Substitutions in a minibinder against a Hyphomicrobiales ribosomal protein S18-alanine N-acetyltransferase

Target sequence: MSLFDLFKKPGGPRIDPLSSDAASRMAAIHAASFARPWSTLEFERLLGERGVVGDGIFLGTATRPVGFVLSRTVLDEAEILTVAVAPEARGKGLSIPLLERHLDELSRRGVRTVHLEVEEDNQPAIALYRRFGFRETGRRQGYYQKPDGGRAAALTMAREL

Starting minibinder, 63 residues: MILDVVVVRFRERTLRALKAAIKEQWHFYLARGYMARSLKMRKEGDYYYAVLVLVLEEDRPRA

The two are predicted to dock like this:
Amino acid sequence: MSLFDLFKKPGGPRIDPLSSDAASRMAAIHAASFARPWSTLEFERLLGERGVVGDGIFLGTATRPVGFVLSRTVLDEAEILTVAVAPEARGKGLSIPLLERHLDELSRRGVRTVHLEVEEDNQPAIALYRRFGFRETGRRQGYYQKPDGGRAAALTMAREL
Amino acid sequence: MILDVVVVRFRERTLRALKAAIKEQWHFYLARGYMARSLKMRKEGDYYYAVLVLVLEEDRPRA
Repeated sequence: MSLFDLFKKPGGPRIDPLSSDAASRMAAIHAASFARPWSTLEFERLLGERGVVGDGIFLGTATRPVGFVLSRTVLDEAEILTVAVAPEARGKGLSIPLLERHLDELSRRGVRTVHLEVEEDNQPAIALYRRFGFRETGRRQGYYQKPDGGRAAALTMAREL
Repeated sequence: MILDVVVVRFRERTLRALKAAIKEQWHFYLARGYMARSLKMRKEGDYYYAVLVLVLEEDRPRA
């Protein structure tokens, strides 16, 4: 045990790359976050793709993440495919260090521009992305189906790294 | 549910021109709600080739 470990609280957050081991846990978090979640198999496939970058946030010594982000790189650009935090871990600011580390990793891989799409009514996510320097680049009159049967437009955003 | 799949093929004399063409098409489809599914590139003879696959899905999962 190092002296550094004596100053950490048990269960403190850490950010690590994801492997296919995490796919089932990612699917569970995703299902708690989205109306049409991706399956374990889809997360396994994505994590096996060259050019897909996944980072998870873990509490303490846990081997299962409480949140994650996935991106796909295309040349020197990337698209954030999904970001999710488990319900029990929400409201604690964990997405901030998670995205900081993820964008640093994309930059280290030579990514110069990152894109994403977000529902226009998702103000907490939009505020988070603006904090990270993302700016709106367009709107699409496509529909995200809401649980109440209503529809929301998509906002596209981008940031230079 | 996949609503559409687009396959774009490229052939350019320089890698720079190939990358520019790919980015132009990718940005066009991103604005229309597509996500890149795969990009494969190769050099053969005097040309660079690429295949970009884009998909449009209902209820694309995001933050």

The site on this acetyltransferase combined a hydrophobic patch (Val74, Leu75), a spread of acids (Asp76, Glu77, Glu79, Glu117) and an aromatic loop (Phe34, Trp38). The binder's first helix and second strand met the region around target Leu75, while its C-terminal tail reached toward target Trp38 and Glu117. All structures and outcomes here were computed, so the verdicts reflect predicted interfaces and not measured affinities. Each step modified the baseline, meaning the best design up to that point.

Step 1. M35E/E58P was superior by the score and became the baseline. On the binder's second strand, Met35 had rested against target Glu79 and Leu81; Glu35 kept the leucine contact and formed a salt bridge with target Arg72. Binder loop position 58 only grazed the target before and after, while binder Arg60 moved from target Glu79 and Glu117 to Trp38 and Glu42. The new charge pair at 35 plausibly helped, but neither substitution was tested alone.

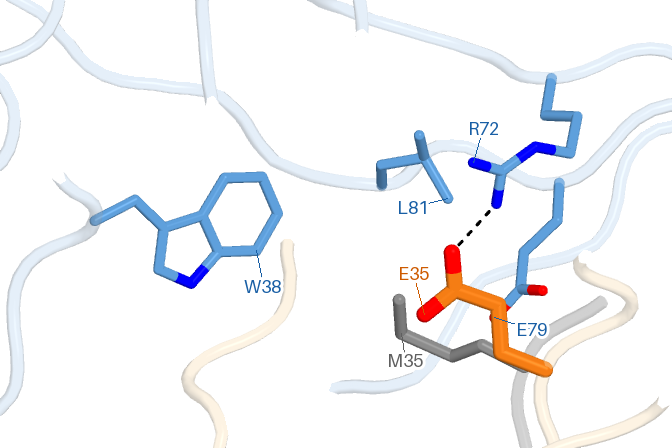
M35E is shown with the old side chain in gray, the new one in orange, and target Trp38, Arg72, Glu79 and Leu81 in blue. These views use one predicted model apiece and draw its polar contacts as dashes; the text goes by what most predictions agree on, which may be fewer bonds.

Step 2. K23N/R37M was strongly disfavored by the calculation. Binder Lys23, on the helix, had touched target Leu75 and Glu77 and paired with Asp76, while strand residue Arg37 had sat near target Arg45 and Arg72. The variant could not be placed reliably. Losing the salt bridge may have outweighed any relief of repulsion.

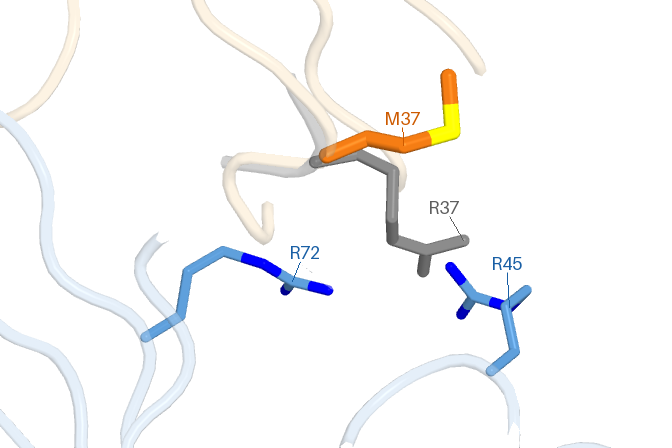
R37M is shown near target Arg45 and Arg72, with the variant laid onto the earlier design's pose.

Step 3. K23M/A63T gave a much poorer predicted binder. The binder's terminal Ala63 had nestled against target Ile80 and Tyr129, with a backbone hydrogen bond to Glu117. No dependable pose emerged, so both the bulkier threonine and the repeated loss of charge at binder position 23 remained suspects.

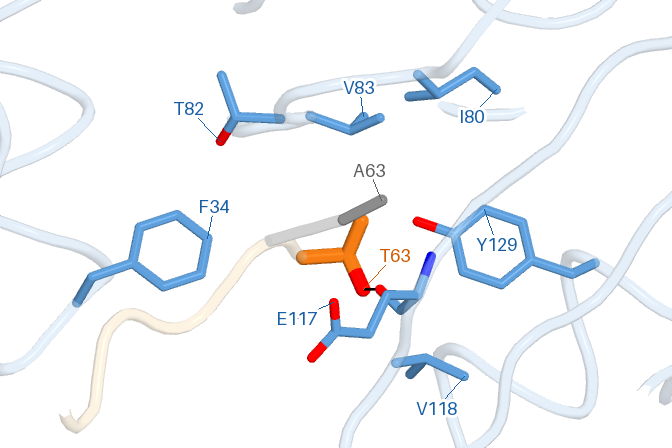
A63T is shown among target residues including Ile80, Glu117 and Tyr129.

Step 4. W26Y was favored by the calculation and carried forward. On the binder helix, Trp26 had contacted target Val74, Glu77 and His115, and Tyr26 retained Val74 and Glu77. The smaller ring may have fitted more comfortably, although the contacts alone did not explain the gain.

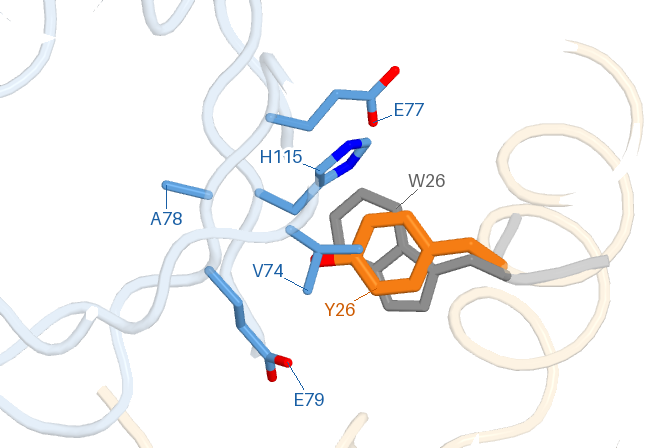
W26Y is shown beside target Val74, Glu77, Ala78, Glu79 and His115.

Step 5. Y26M/P61F/A63V was far inferior to the baseline by the score. Binder Met26 kept the tyrosine's partners, but the pose shifted. In the tail, Pro61 had lain against target Phe34, Arg36 and Trp38, whereas Phe61 met Glu119 and Ala154. Binder Val63 lay by target Val118 and Ala125, without alanine's backbone bond to Glu117, and the strand lost its hydrogen bond to target Arg72. The larger tail residues may not have fitted the original site.

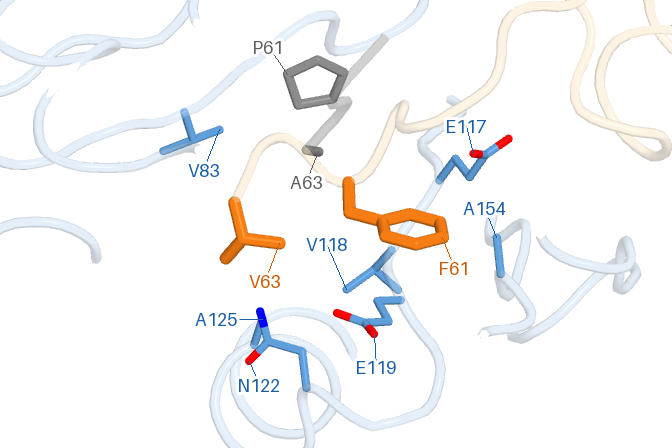
A63V and P61F are shown with target residues including Val118, Glu119, Ala125 and Ala154.

Step 6. G33D/A63V produced a much poorer predicted binder. Gly33, in a binder loop, had just brushed target Glu117 and Arg140, and the variant had no trustworthy placement. Aspartate could have strained the loop or repelled target Glu117, and valine could have disturbed the terminal backbone bond.

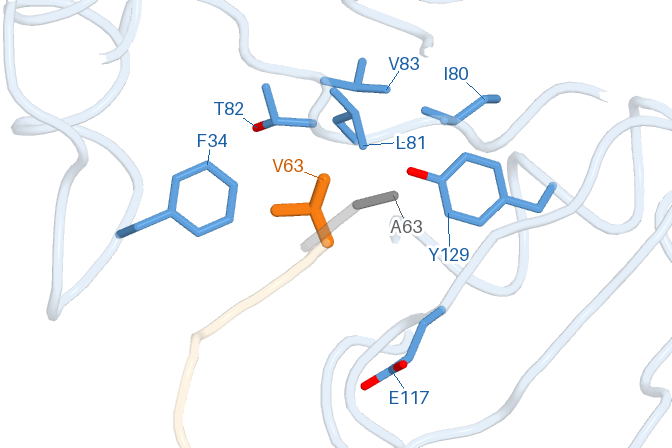
A63V is shown with target residues including Ile80, Val83, Glu117 and Tyr129.

Step 7. H27R/L39Y/A50G gave a better predicted binder and became the baseline. On the helix, His27 had hydrogen-bonded to target Glu77; Arg27 made a salt bridge with it and reached target His115. On the strand, Tyr39 kept leucine's contact with target Leu75, hydrogen-bonded to its backbone and also touched Val74. Binder Tyr26 gained a bond to the backbone of target Glu79. Position 50, on the third strand, made no lasting contact either way, so the other two substitutions seemed likelier contributors, though none was isolated.

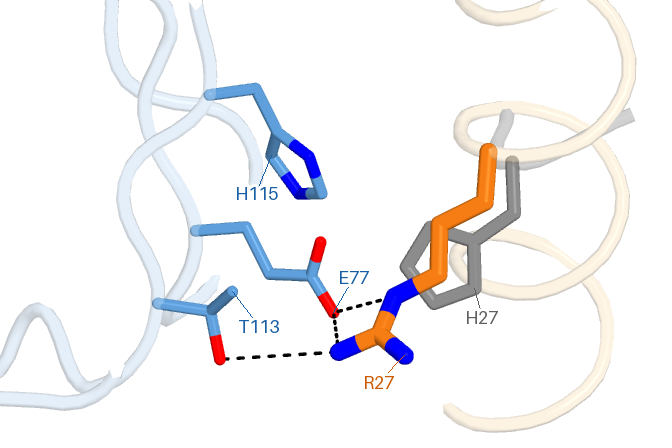
H27R is shown with target Glu77, Thr113 and His115.

Step 8. R37S was inferior by the score. Binder Arg37 had been close to the like charge of target Arg72, while Ser37 only skimmed target Glu49 and Arg72. Removing an apparent repulsion thus did not help, for reasons the contacts left unclear.

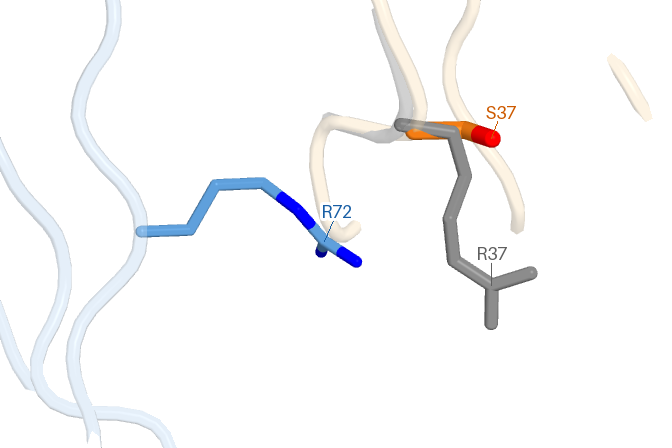
R37S is shown next to target Arg72.

Step 9. R62F was heavily disfavored by the calculation. In the binder tail, Arg62 had formed salt bridges with target Glu79 and Glu117. Phe62 spread across target Glu117, Val118, Glu119, Tyr144 and Ala154, and binder Arg60 switched from target Glu42 to Glu79. Broader packing apparently could not replace a positive charge between the acids.

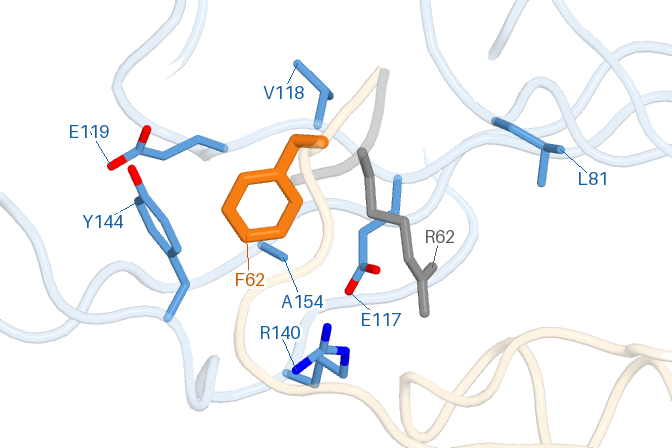
R62F is shown with target residues including Glu117, Val118, Glu119 and Tyr144.

Step 10. G33E made a far poorer predicted binder. Where the loop glycine had hardly met the target, Glu33 lay against target Arg140 and Tyr143, and binder Tyr26 lost its bond to the target Glu79 backbone. Together with step 6, this suggested that the loop needed glycine's small size or flexibility, or tolerated acids badly.

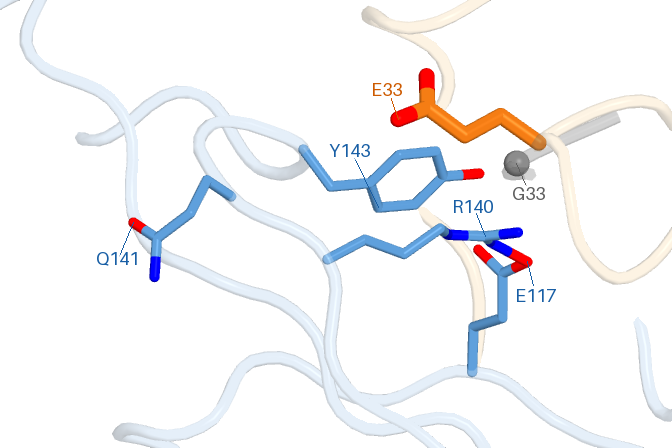
G33E is shown near target Glu117, Arg140, Gln141 and Tyr143.

Step 11. P58E/R62K came out inferior by the score. Binder Lys62 kept the salt bridge to target Glu79 but not the one to Glu117. Restoring Glu58 loosened the contact proline had made with target Tyr143, and binder Pro61 left target Trp38. Arginine's broad charged group may have spanned the acids better, and proline may have steadied the tail.

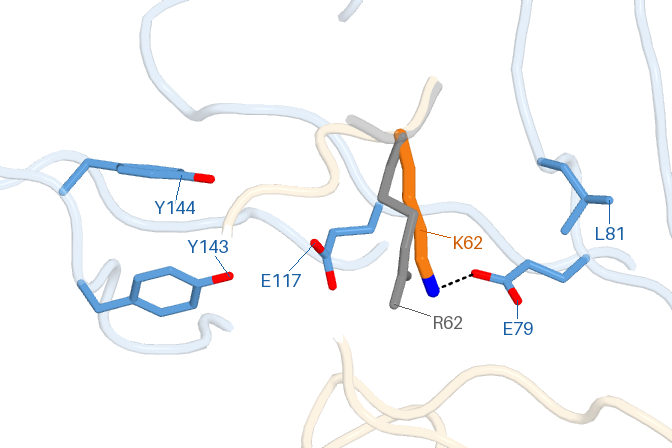
R62K is shown with target Glu79, Leu81, Glu117, Tyr143 and Tyr144.

Step 12. Y26I/R37A/R60M was sharply disfavored by the calculation. It removed the binder's Tyr26 ring from target Val74 and Glu77, the Arg60 charge that paired with target Glu42, and the Arg37 side chain already probed in step 8. The binding mode was too uncertain to divide the blame.

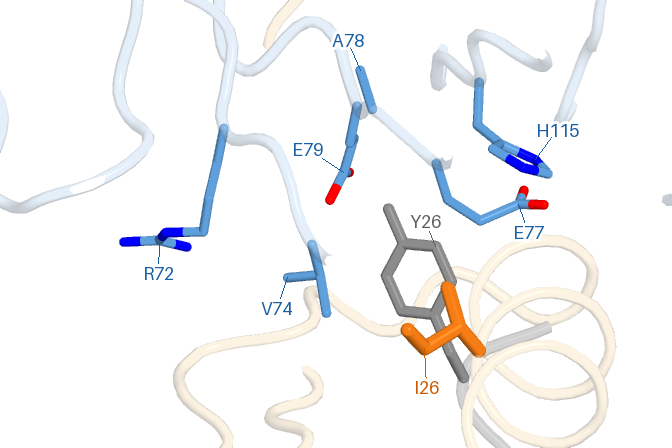
Y26I is shown with target residues including Val74, Glu77 and Glu79.

Step 13. R62L yielded a poorer predicted binder. Leu62 touched target Glu117, Val118, Glu119 and Tyr143 but could not make arginine's salt bridges. Binder Arg60 abandoned target Trp38 and Glu42 for Glu79 and Glu117. As in step 9, the unpaired acids seemed to draw the nearby arginine from its own site.

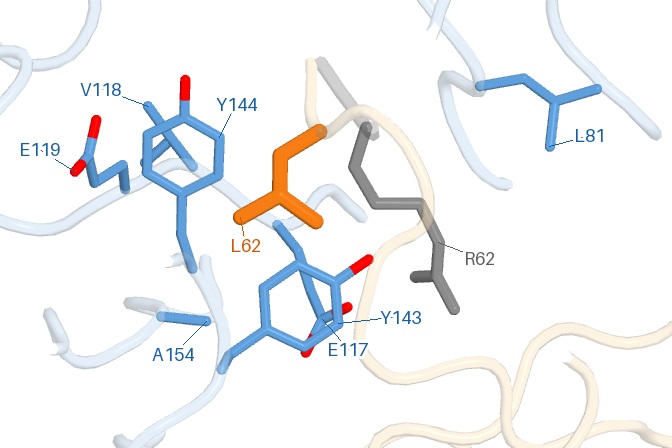
R62L is shown with target residues including Glu117, Val118, Glu119 and Tyr143.

Step 14. E57Y was disfavored by the calculation. Neither side chain at this binder loop position touched the target consistently. Binder Ala63 gained contact with target Tyr129, but binder Arg62 lost its salt bridge to target Glu117, suggesting an indirect effect on the tail.

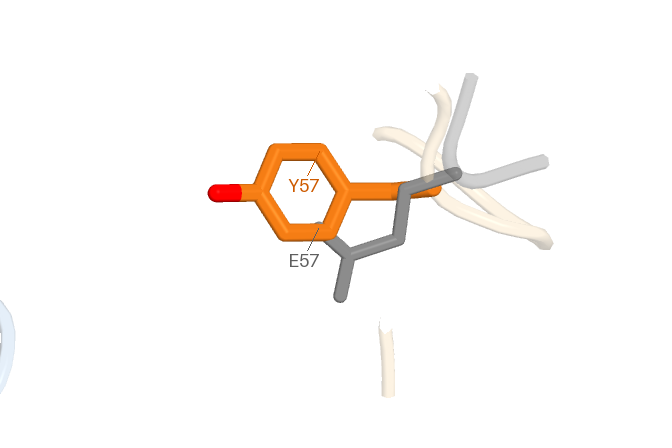
E57Y is shown with no target residue close enough to be drawn.

Step 15. K19I/R60N proved far inferior by the score. On the binder helix, Ile19 touched target Leu75 as lysine had. In the tail, Asn60 stayed against target Trp38 and hydrogen-bonded to it, but the salt bridge to target Glu42 was gone and binder Pro61 lost the tryptophan. The missing charge at 60 was a plausible cause, though K19I may have contributed.

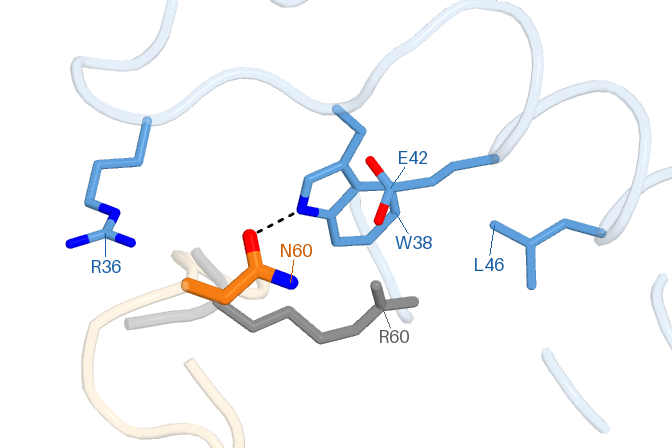
R60N is shown with target Arg36, Trp38, Glu42 and Leu46.

Step 16. I22V/E57W was a much poorer predicted binder. The shorter Val22 on the helix still reached target Leu75, and binder Trp57 only grazed target Glu42 and Tyr143. However, target Leu75 lost its hydrogen bond from binder Tyr39 and its contact with binder Met41, and binder Arg27 no longer packed against target Glu77. Trimming the isoleucine may have loosened this cluster, although an aromatic at 57 had already been unfavorable alone.

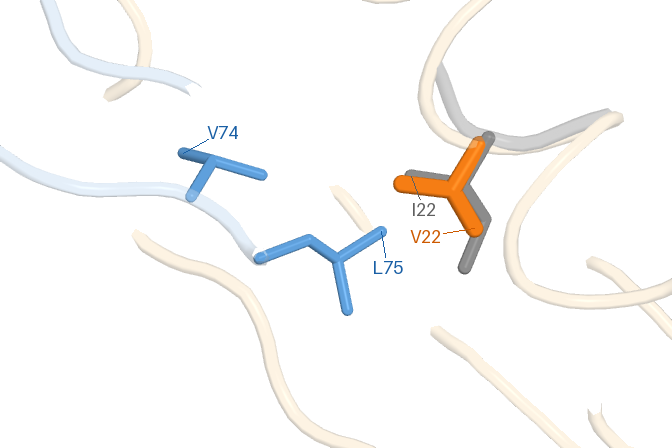
I22V is shown beside target Val74 and Leu75.

Step 17. A36L was inferior to the baseline by the score. This binder strand residue kept its backbone hydrogen bond to target Arg72 and added contact with Val74, but binder Tyr26 lost its bond to the target Glu79 backbone. The extra bulk may have nudged the tyrosine aside.

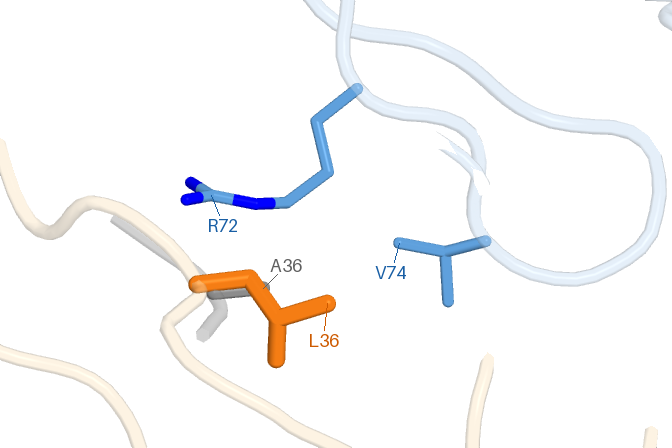
A36L is shown with target Arg72 and Val74.

The best design overall was the one from step 7, carrying W26Y/H27R/M35E/L39Y/A50G/E58P. It was far superior to the start by the score, and its interface was predicted with confidence.

Final sequence: MILDVVVVRFRERTLRALKAAIKEQYRFYLARGYEARSYKMRKEGDYYYGVLVLVLEPDRPRA

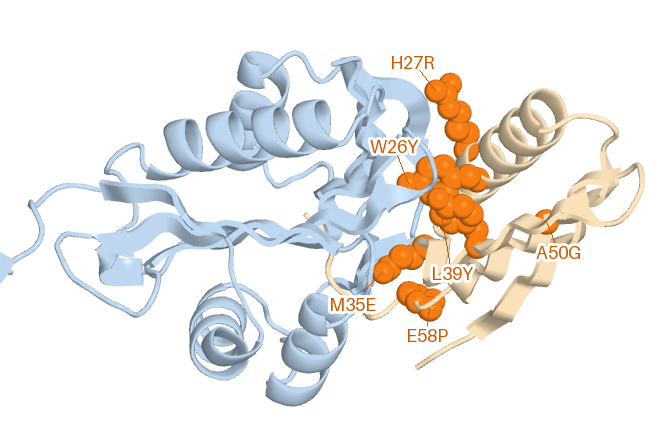
The whole final complex is shown with the target in pale blue, the binder in pale orange, and side chains that differ from the start as orange spheres.

The predictions favored a binder that surrounded target Leu75 with Lys19, Ile22, Lys23, Tyr39 and Met41, and that used tyrosines at 26 and 39 to cover target Val74 while bonding to nearby backbone. They also favored matched charges: binder Lys23 with target Asp76, Arg27 with Glu77, Glu35 with Arg72, Arg60 with Glu42, and Arg62 with Glu79 and Glu117. Among these residues, single substitutions supported Tyr26 and Arg62; the others rested on grouped changes or modelled contacts. In the tail, the preferred design kept Pro61 against the target's aromatic loop and a small Ala63 bonded to the target backbone.

By the same predictions, the binder changes to avoid were a hydrophobic residue at 62, an acid at 33, leucine at 36, serine at 37 and an aromatic at 57. Combinations that removed the charge at 23 or 60, or enlarged 61 or 63, also fared badly. Added packing was generally disfavored when it came at the cost of an existing salt bridge or hydrogen bond.